The starting design is a nanobody modelled against a lactose/cellobiose-specific phosphotransferase IIB protein from an Erysipelotrichaceae bacterium. Every structure and binding outcome here is computed rather than measured.

Target: MNILLICAAGMTTSILVNNMRKFADPSDKISAYPLVFLSEHIQDCDVILVGPQTSHMFKVIEDEAKALGKGVAMMDPTALAKVDGAVMYQQAKDLYESLPKL

Starting design: QVQLVESGGGLVQPGGSLRLSCAASRSIAGADYTGWYRQAPGKERESVASHERGASTYYADSVKGRFTISRDNAKNTVYLQMNSLKPEDTAVYYCTTLFLRGLSVSWGQGTQVTVSS

A model of the two together, with the target as the first chain:
């Protein structure tokens, strides 16, 4: 599955992404971008996790992503605070497995 | 689709000031994101200043207290006031807007800022 993290500018997400990759399948793709790059990457992802600094936009992001068949959720705040790649990856996987099949 | 045209770049000495303008082809009052990015040679494009609708203004740590983003909705123009310029501020500066409805992003062509003695 292809996971897209949408985070605020200036947020350090490289550690979180690297921690998630430790639990990922080799075929998984995990990327993090600021909100302004959402339109460029949304087609290539299966699921989107939205950071708390962008929470005020979540409903609009959810509406647009669902129209394209993408899963979307807010990042688990405890996993984000602890930089917990296992929990964050599992959140993405659970979201992906909840998507309508075919 | 909104077209964006930056202006106001140029060569300036350290400690100088510039005001960048970004003229939009139509109203940007409803934009969910308005911001400035910059890209120095051989470096990744980085956020400088931005405003998300319903949120406070963001500034990169390297520009806080020196740069100010503003907007004039009547003129469909976004500004970046750059004071106390340093050689490390040398870059191409890009204006951008995002409308989440329709996933519409626009980028300007960029304006060169060079800070050199």
């Amino acid at each position: 599955m292809n996971i897209l993290l949408i985070c605020a500018a200036g947020m350090t997400t490289s550690i979180l992404v690297n921690n998630m990759r430790k639990f990922a399948d080799p075929s998984d793709k995990i990327s993090a971008y600021p909100l302004v790059f959402l339109s460029e990457h949304i087609q290539d992802c299966d699921v989107i996790l939205v950071g708390p600094q962008t929470s005020h936009m979540f409903k609009v992001i959810e509406d647009e992503a669902k129209a394209l068949g993408k899963g979307v959720a807010m990042m688990d705040p405890t996993a984000l605070a602890k930089v917990d790649g296992a929990v964050m990856y599992q959140q993405a996987k659970d979201l992906y497995e909840s998507l309508p099949k075919l | 689709q909104v077209q964006l045209v930056e202006s106001g770049g140029g060569l300036v000495q350290p400690g100088g000031s510039l005001r960048l303008s970004c003229a939009a082809s139509r109203s940007i009052a409803g934009a969910d994101y308005t911001g400035w990015y910059r890209q120095a040679p051989g470096k990744e494009r980085e956020s400088v200043a931005s405003h998300e609708r319903g949120a406070s203004t963001y500034y990169a740590d390297s520009v806080k207290g020196r740069f100010t983003i503003s907007r004039d909705n009547a003129k469909n123009t976004v500004y970046l006031q750059m004071n106390s310029l340093k050689p490390e501020d040398t870059a191409v500066y890009y204006c951008t807007t995002l409308f989440l409805r329709g996933l519409s992003v626009s980028w300007g062509q960029g304006t060169q800022v060079t800070v050199s003695s």

Numbering runs sequentially along each chain, without an antibody scheme. The binder's CDR3 lies against the target's helices, reaching Leu38, Val60 and Glu64. CDR2 meets target Ala9, Gly10 and His56, while framework Tyr37 and Trp107 cover target Val36 and Phe37. All changes are to the binder.

## Design 1

Problem: Tyr58 packs on target Ala9 and Gly10, Thr96 touches Val36, and the Gly102 backbone hydrogen-bonds to Glu64. Does predicted binding survive Y58T, T96M and G102S intact?

Solution: No, it weakens greatly, leaving no reliable pose. Losing the ring or glycine's flexibility could matter, but the changes cannot be separated.

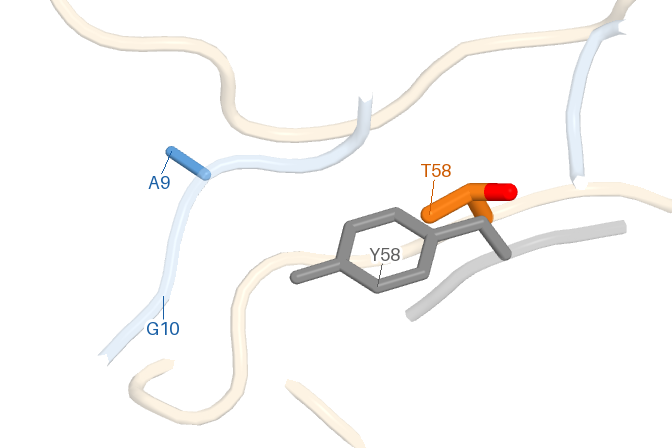
Y58T near target Ala9 and Gly10, with old side chains gray, new ones orange and target residues blue. The close-ups each come from a single predicted structure, whose polar contacts are dashed; the text follows the consensus of the predictions, so the two can differ.

## Design 2

Problem: Val105 grazes target Val36 and Ser39. True or false: V105F is predicted to outperform the starting design.

Solution: False, it underperforms, and its placement is uncertain. A bulky, nonpolar ring may suit this partly polar patch poorly.

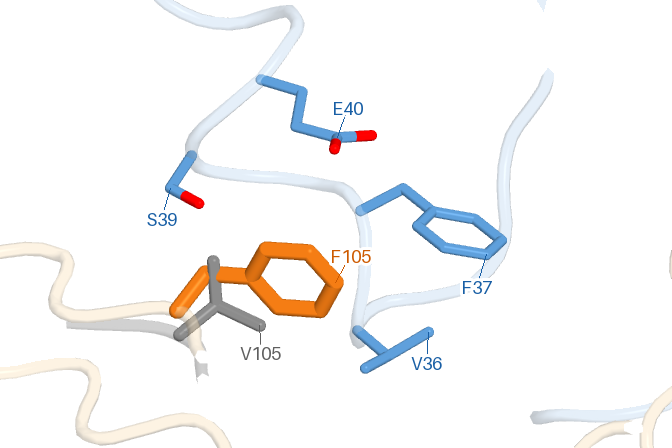
V105F near target Val36, Ser39 and Glu40.

## Design 3

Problem: Does Y58F, at the ring covering target Ala9 and Gly10, push predicted affinity up or down?

Solution: Neither direction, it seems. Phe58 still packs on Ala9, suggesting the hydroxyl is dispensable. The starting design stays.

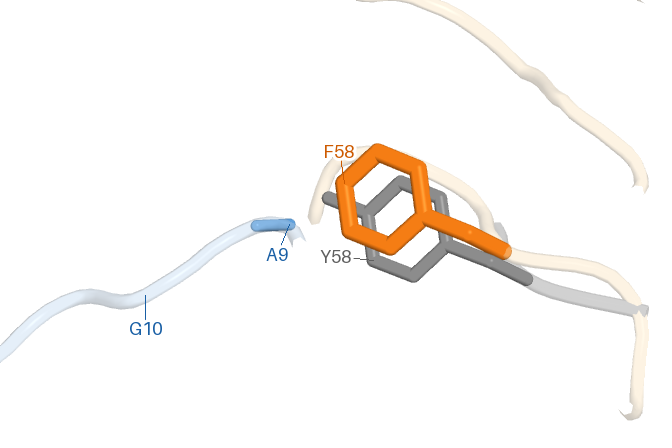
Y58F beside target Ala9 and Gly10.

## Design 4

Problem: Ala55 brushes target His56, and Leu100 nestles against Met57, Val60 and Ile61. Does combining A55L and L100Y sacrifice predicted binding strength?

Solution: Yes, heavily, and no dependable pose emerges. Tyrosine may be too large for that hydrophobic patch, though neither change is tested alone.

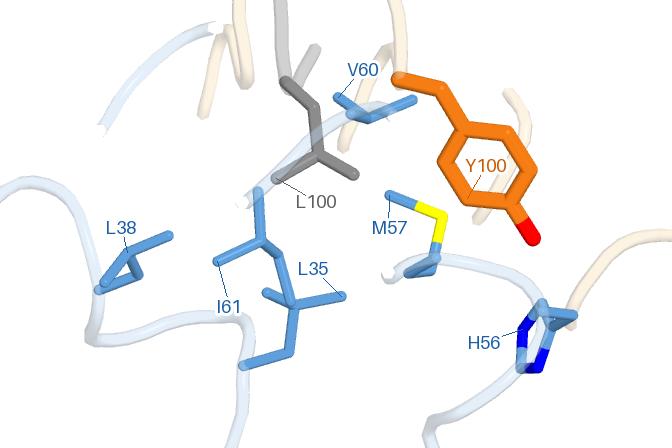
L100Y among target Met57, Val60 and Ile61.

## Design 5

Problem: Glu52 skims target Leu35 and Gln53 through Met57, while Arg101 forms salt bridges with Asp63 and Glu64. Do E52Q and R101L make a weaker predicted binder?

Solution: Yes, a weaker one. Gln52 remains peripheral and Leu101 finds no steady partner. The lost charge pairing is a plausible cause.

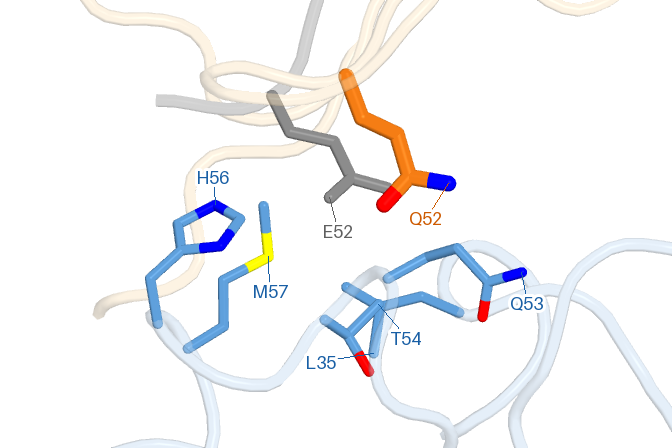
E52Q near target Gln53, Thr54 and Met57.

## Design 6

Problem: Leu98 rests on target Leu35. Does predicted binding survive L98V intact?

Solution: Yes, intact. Val98 packs on Val36 instead, perhaps an even hydrophobic trade, although binder Leu103 loses target Leu38. The change is not kept.

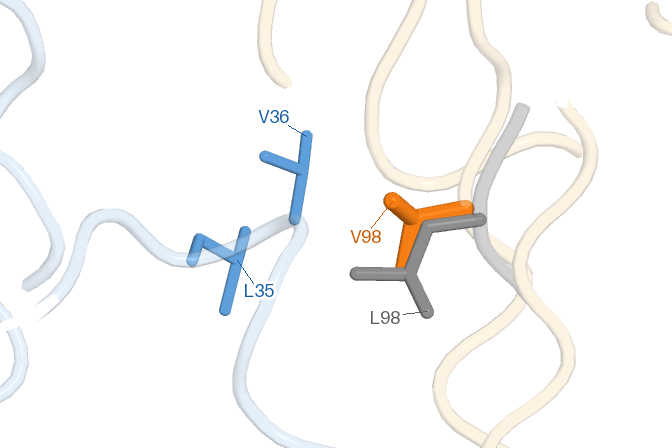
L98V beside target Leu35 and Val36.

## Design 7

Problem: Leu100 contacts target Met57, Val60 and Ile61. True or false: L100I is predicted to outperform the starting design.

Solution: True, and it becomes the best design so far. Ile100 keeps those partners and adds Leu35, so its branching probably fits better. Binder Glu52 and Ala55 also settle onto target Leu35 and His56, respectively.

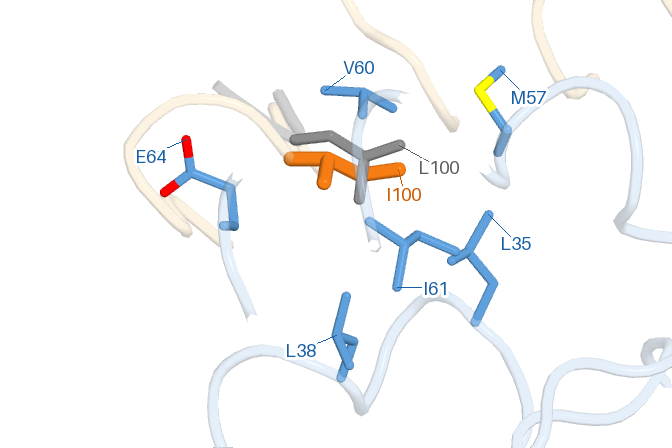
L100I among target Leu35, Met57, Val60 and Ile61.

## Design 8

Problem: Glu52 now packs on target Leu35 and hydrogen-bonds to His56, while Val105 grazes Val36, Ser39 and Glu40. Do E52T and V105H push predicted affinity up or down?

Solution: Up, and both carry forward. Thr52 makes only light contact, but His105 packs on Val36, Phe37 and Glu40, hydrogen-bonding to Glu40 and the Val36 backbone. Phenylalanine cannot form those bonds, which may explain the contrast, though Thr52 could contribute.

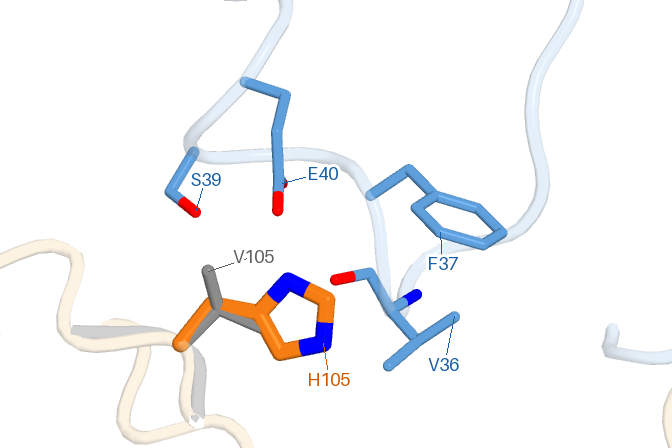
V105H beside target Val36, Phe37 and Glu40.

## Design 9

Problem: Arg53 leans on target Met57, and Leu98 on Leu35 and Val36. Does combining R53F and L98Q sacrifice predicted binding strength?

Solution: Yes, a great deal. Phe53 hardly reaches Met57. Gln98 hydrogen-bonds to Ser39 and the Leu35 backbone, but binder Tyr37, Gly54 and Tyr58 lose contacts. The new bonds may not repay burying a polar group.

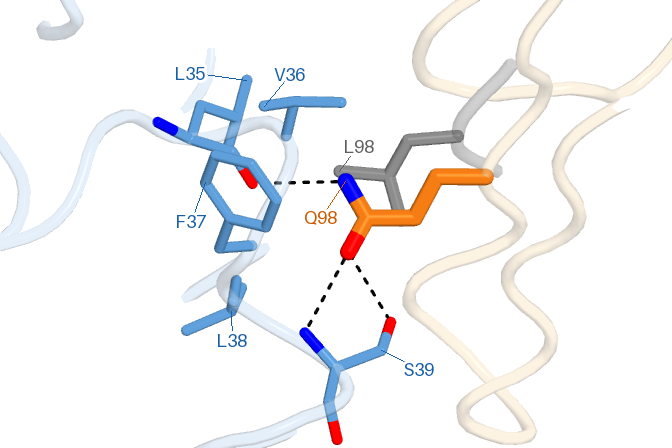
L98Q near target Leu35, Val36 and Ser39.

## Design 10

Problem: Tyr33 packs on target Val36, Ser50 has no steady partner, and the Gly54 backbone hydrogen-bonds to His56. Do Y33S, S50R and G54F make a weaker predicted binder?

Solution: Yes, far weaker, with no trustworthy pose. Removing one ring while adding bulk elsewhere may spoil the fit.

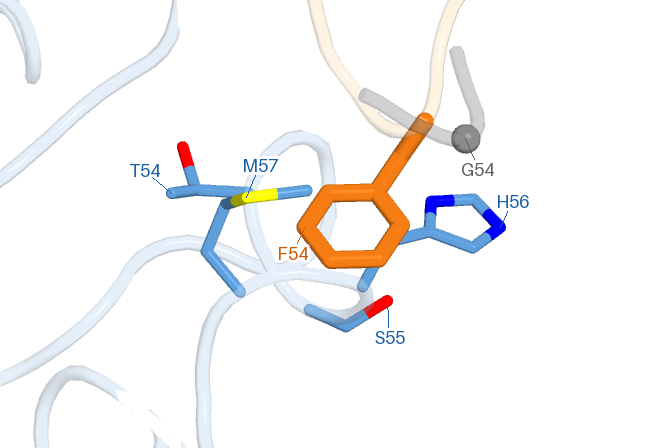
G54F overlaid on the earlier pose, near target His56 and Met57.

## Design 11

Problem: Does predicted binding survive Y33H, at the tyrosine touching target Val36, intact?

Solution: No, it weakens. His33 still meets Val36, but binder Tyr37, Gly54 and Tyr58 lose contacts. The larger tyrosine may steady the whole binding face.

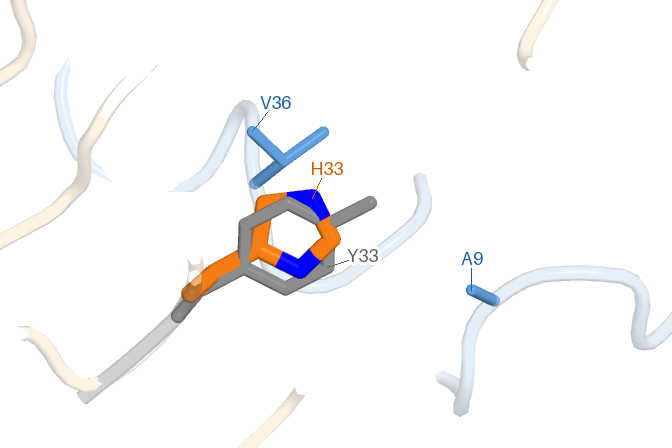
Y33H near target Ala9 and Val36.

## Design 12

Problem: Thr34 has no lasting target contact, and Tyr58 covers target Ala9 and Gly10. True or false: T34V with Y58F is predicted to outperform the best design so far.

Solution: False, the two roughly tie, and neither change is kept. Val34 stays uninvolved and Phe58 retains both partners, so the ring seems sufficient.

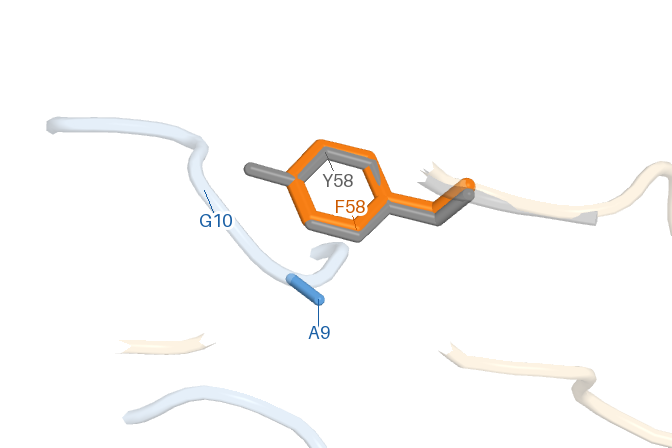
Y58F against target Ala9 and Gly10.

## Design 13

Problem: Ala55 brushes target His56, Thr57 has no steady partner, and Tyr58 covers Ala9 and Gly10. Do A55L, T57P and Y58F push predicted affinity up or down?

Solution: Up, and all three carry forward. Leu55 packs on His56, Phe58 keeps its partners, and Pro57 stays off the target. Since Y58F was neutral before, leucine's reach or proline's stiffening of the loop probably helps. This also casts suspicion on L100Y in Design 4.

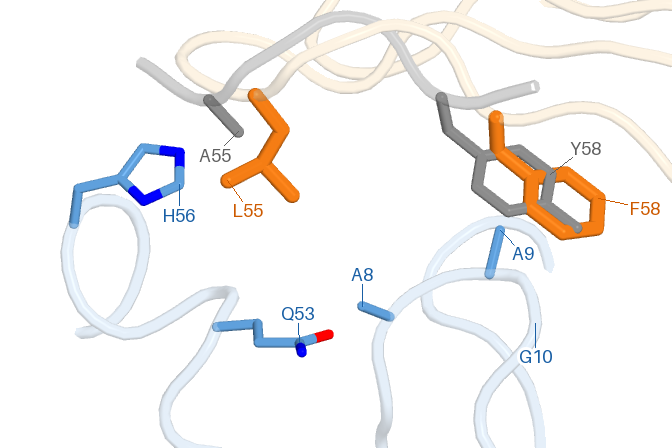
Y58F and A55L near target Ala9, Gly10 and His56.

## Design 14

Problem: Ile100 contacts target Leu35, Met57, Val60 and Ile61, and the Gly102 backbone bonds to Glu64. Does combining I100V and G102V sacrifice predicted binding strength?

Solution: Yes, severely, and the pose becomes uncertain. Valine may underfill the patch at 100, strain the loop at 102, or both.

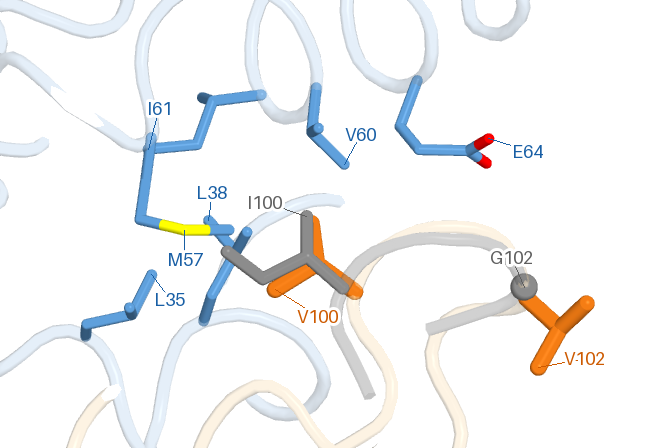
I100V and G102V near target Met57, Ile61 and Glu64.

## Design 15

Problem: Thr52 touches target Met57, Phe58 covers Ala9 and Gly10, and Arg101 packs on Val60 while pairing with Asp63 and Glu64. Do T52M, F58L and R101Y make a weaker predicted binder?

Solution: Yes, much weaker. Met52 reaches Leu35, Thr54 and His56, but Leu58 disengages, and Tyr101 meets Val60 and Glu64 without salt bridges. Those losses probably outweigh the added packing.

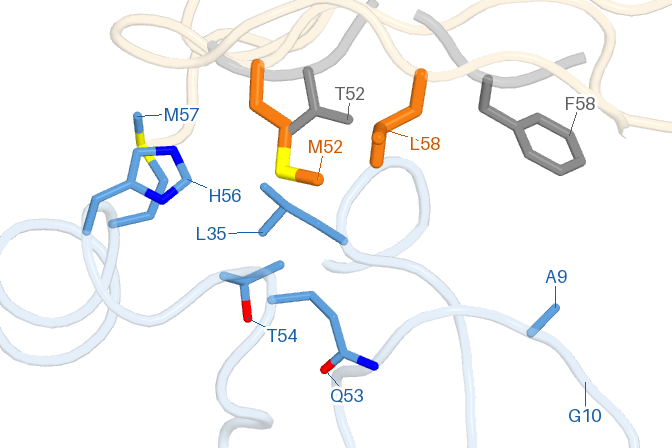
T52M and F58L near target Ala9, Gly10, Leu35 and His56.

## Design 16

Problem: Tyr33 rests on target Val36, and Arg101 pairs with Asp63 and Glu64. Does predicted binding survive Y33N and R101E intact?

Solution: No, it weakens. Asn33 still touches Val36, while Glu101 only skims Val60 and Glu64. Charge repulsion and the missing ring may both contribute.

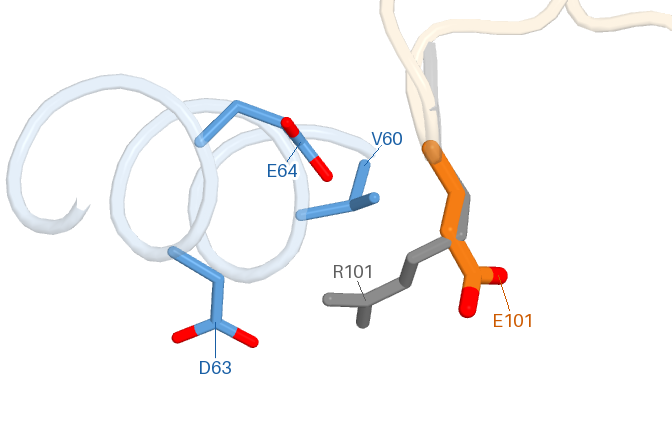
R101E near target Val60, Asp63 and Glu64.

## Design 17

Problem: Gly54 grazes target His56, Phe58 covers Ala9 and Gly10, and Ile100 sits between Leu35 and Ile61. True or false: G54T with F58A and I100F is predicted to outperform the best design so far.

Solution: False, it underperforms badly and has no convincing pose. Crowding at 100 and the lost ring at 58 are plausible but unseparated causes.

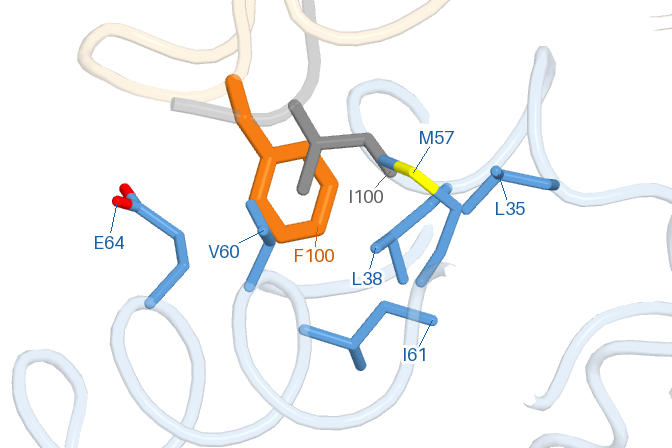
I100F among target Leu35, Met57, Val60 and Ile61.

## Design 18

Problem: Tyr33 touches target Val36, Ser50 brushes Ala9, and Ile100 occupies the patch around Met57. Do Y33R, S50G and I100A push predicted affinity up or down?

Solution: Far down, with no reliable placement. Alanine likely leaves a hollow, and arginine may suit the hydrophobic Val36 poorly.

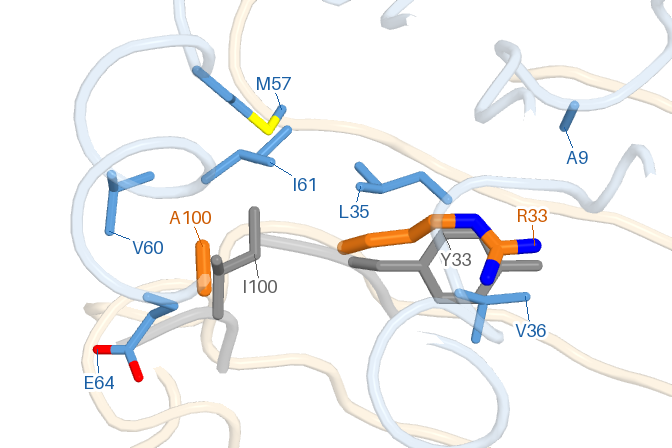
I100A and Y33R overlaid on the earlier pose, near target Val36, Met57 and Ile61.

## What the target wants

Design 13 is the best overall, carrying E52T, A55L, T57P, Y58F, L100I and V105H. It has a confidently modelled interface and is predicted to bind far better than the start.

Final design: QVQLVESGGGLVQPGGSLRLSCAASRSIAGADYTGWYRQAPGKERESVASHTRGLSPFYADSVKGRFTISRDNAKNTVYLQMNSLKPEDTAVYYCTTLFIRGLSHSWGQGTQVTVSS

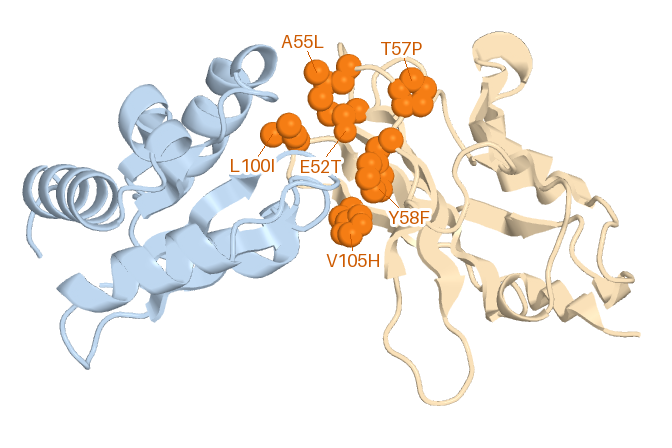
The final complex, with the target pale blue, the binder pale orange and changed side chains as orange spheres.

The predictions favor isoleucine at binder position 100, filling the patch of target Leu35, Met57, Val60 and Ile61. They favor arginine at 101 for target Asp63 and Glu64, glycine at 102, and histidine at 105 to hydrogen-bond with target Glu40. Elsewhere in the binder they prefer tyrosine at 33, an aromatic ring at 58, leucine or valine at 98, and leucine at 55 alongside proline at 57.

They disfavor histidine at 33 and phenylalanine at 105. More tentatively, because these changes came in combinations, they argue against aromatic or smaller side chains at 100, losing the positive charge at 101, replacing the glycines at 54 and 102, and removing the ring at 58.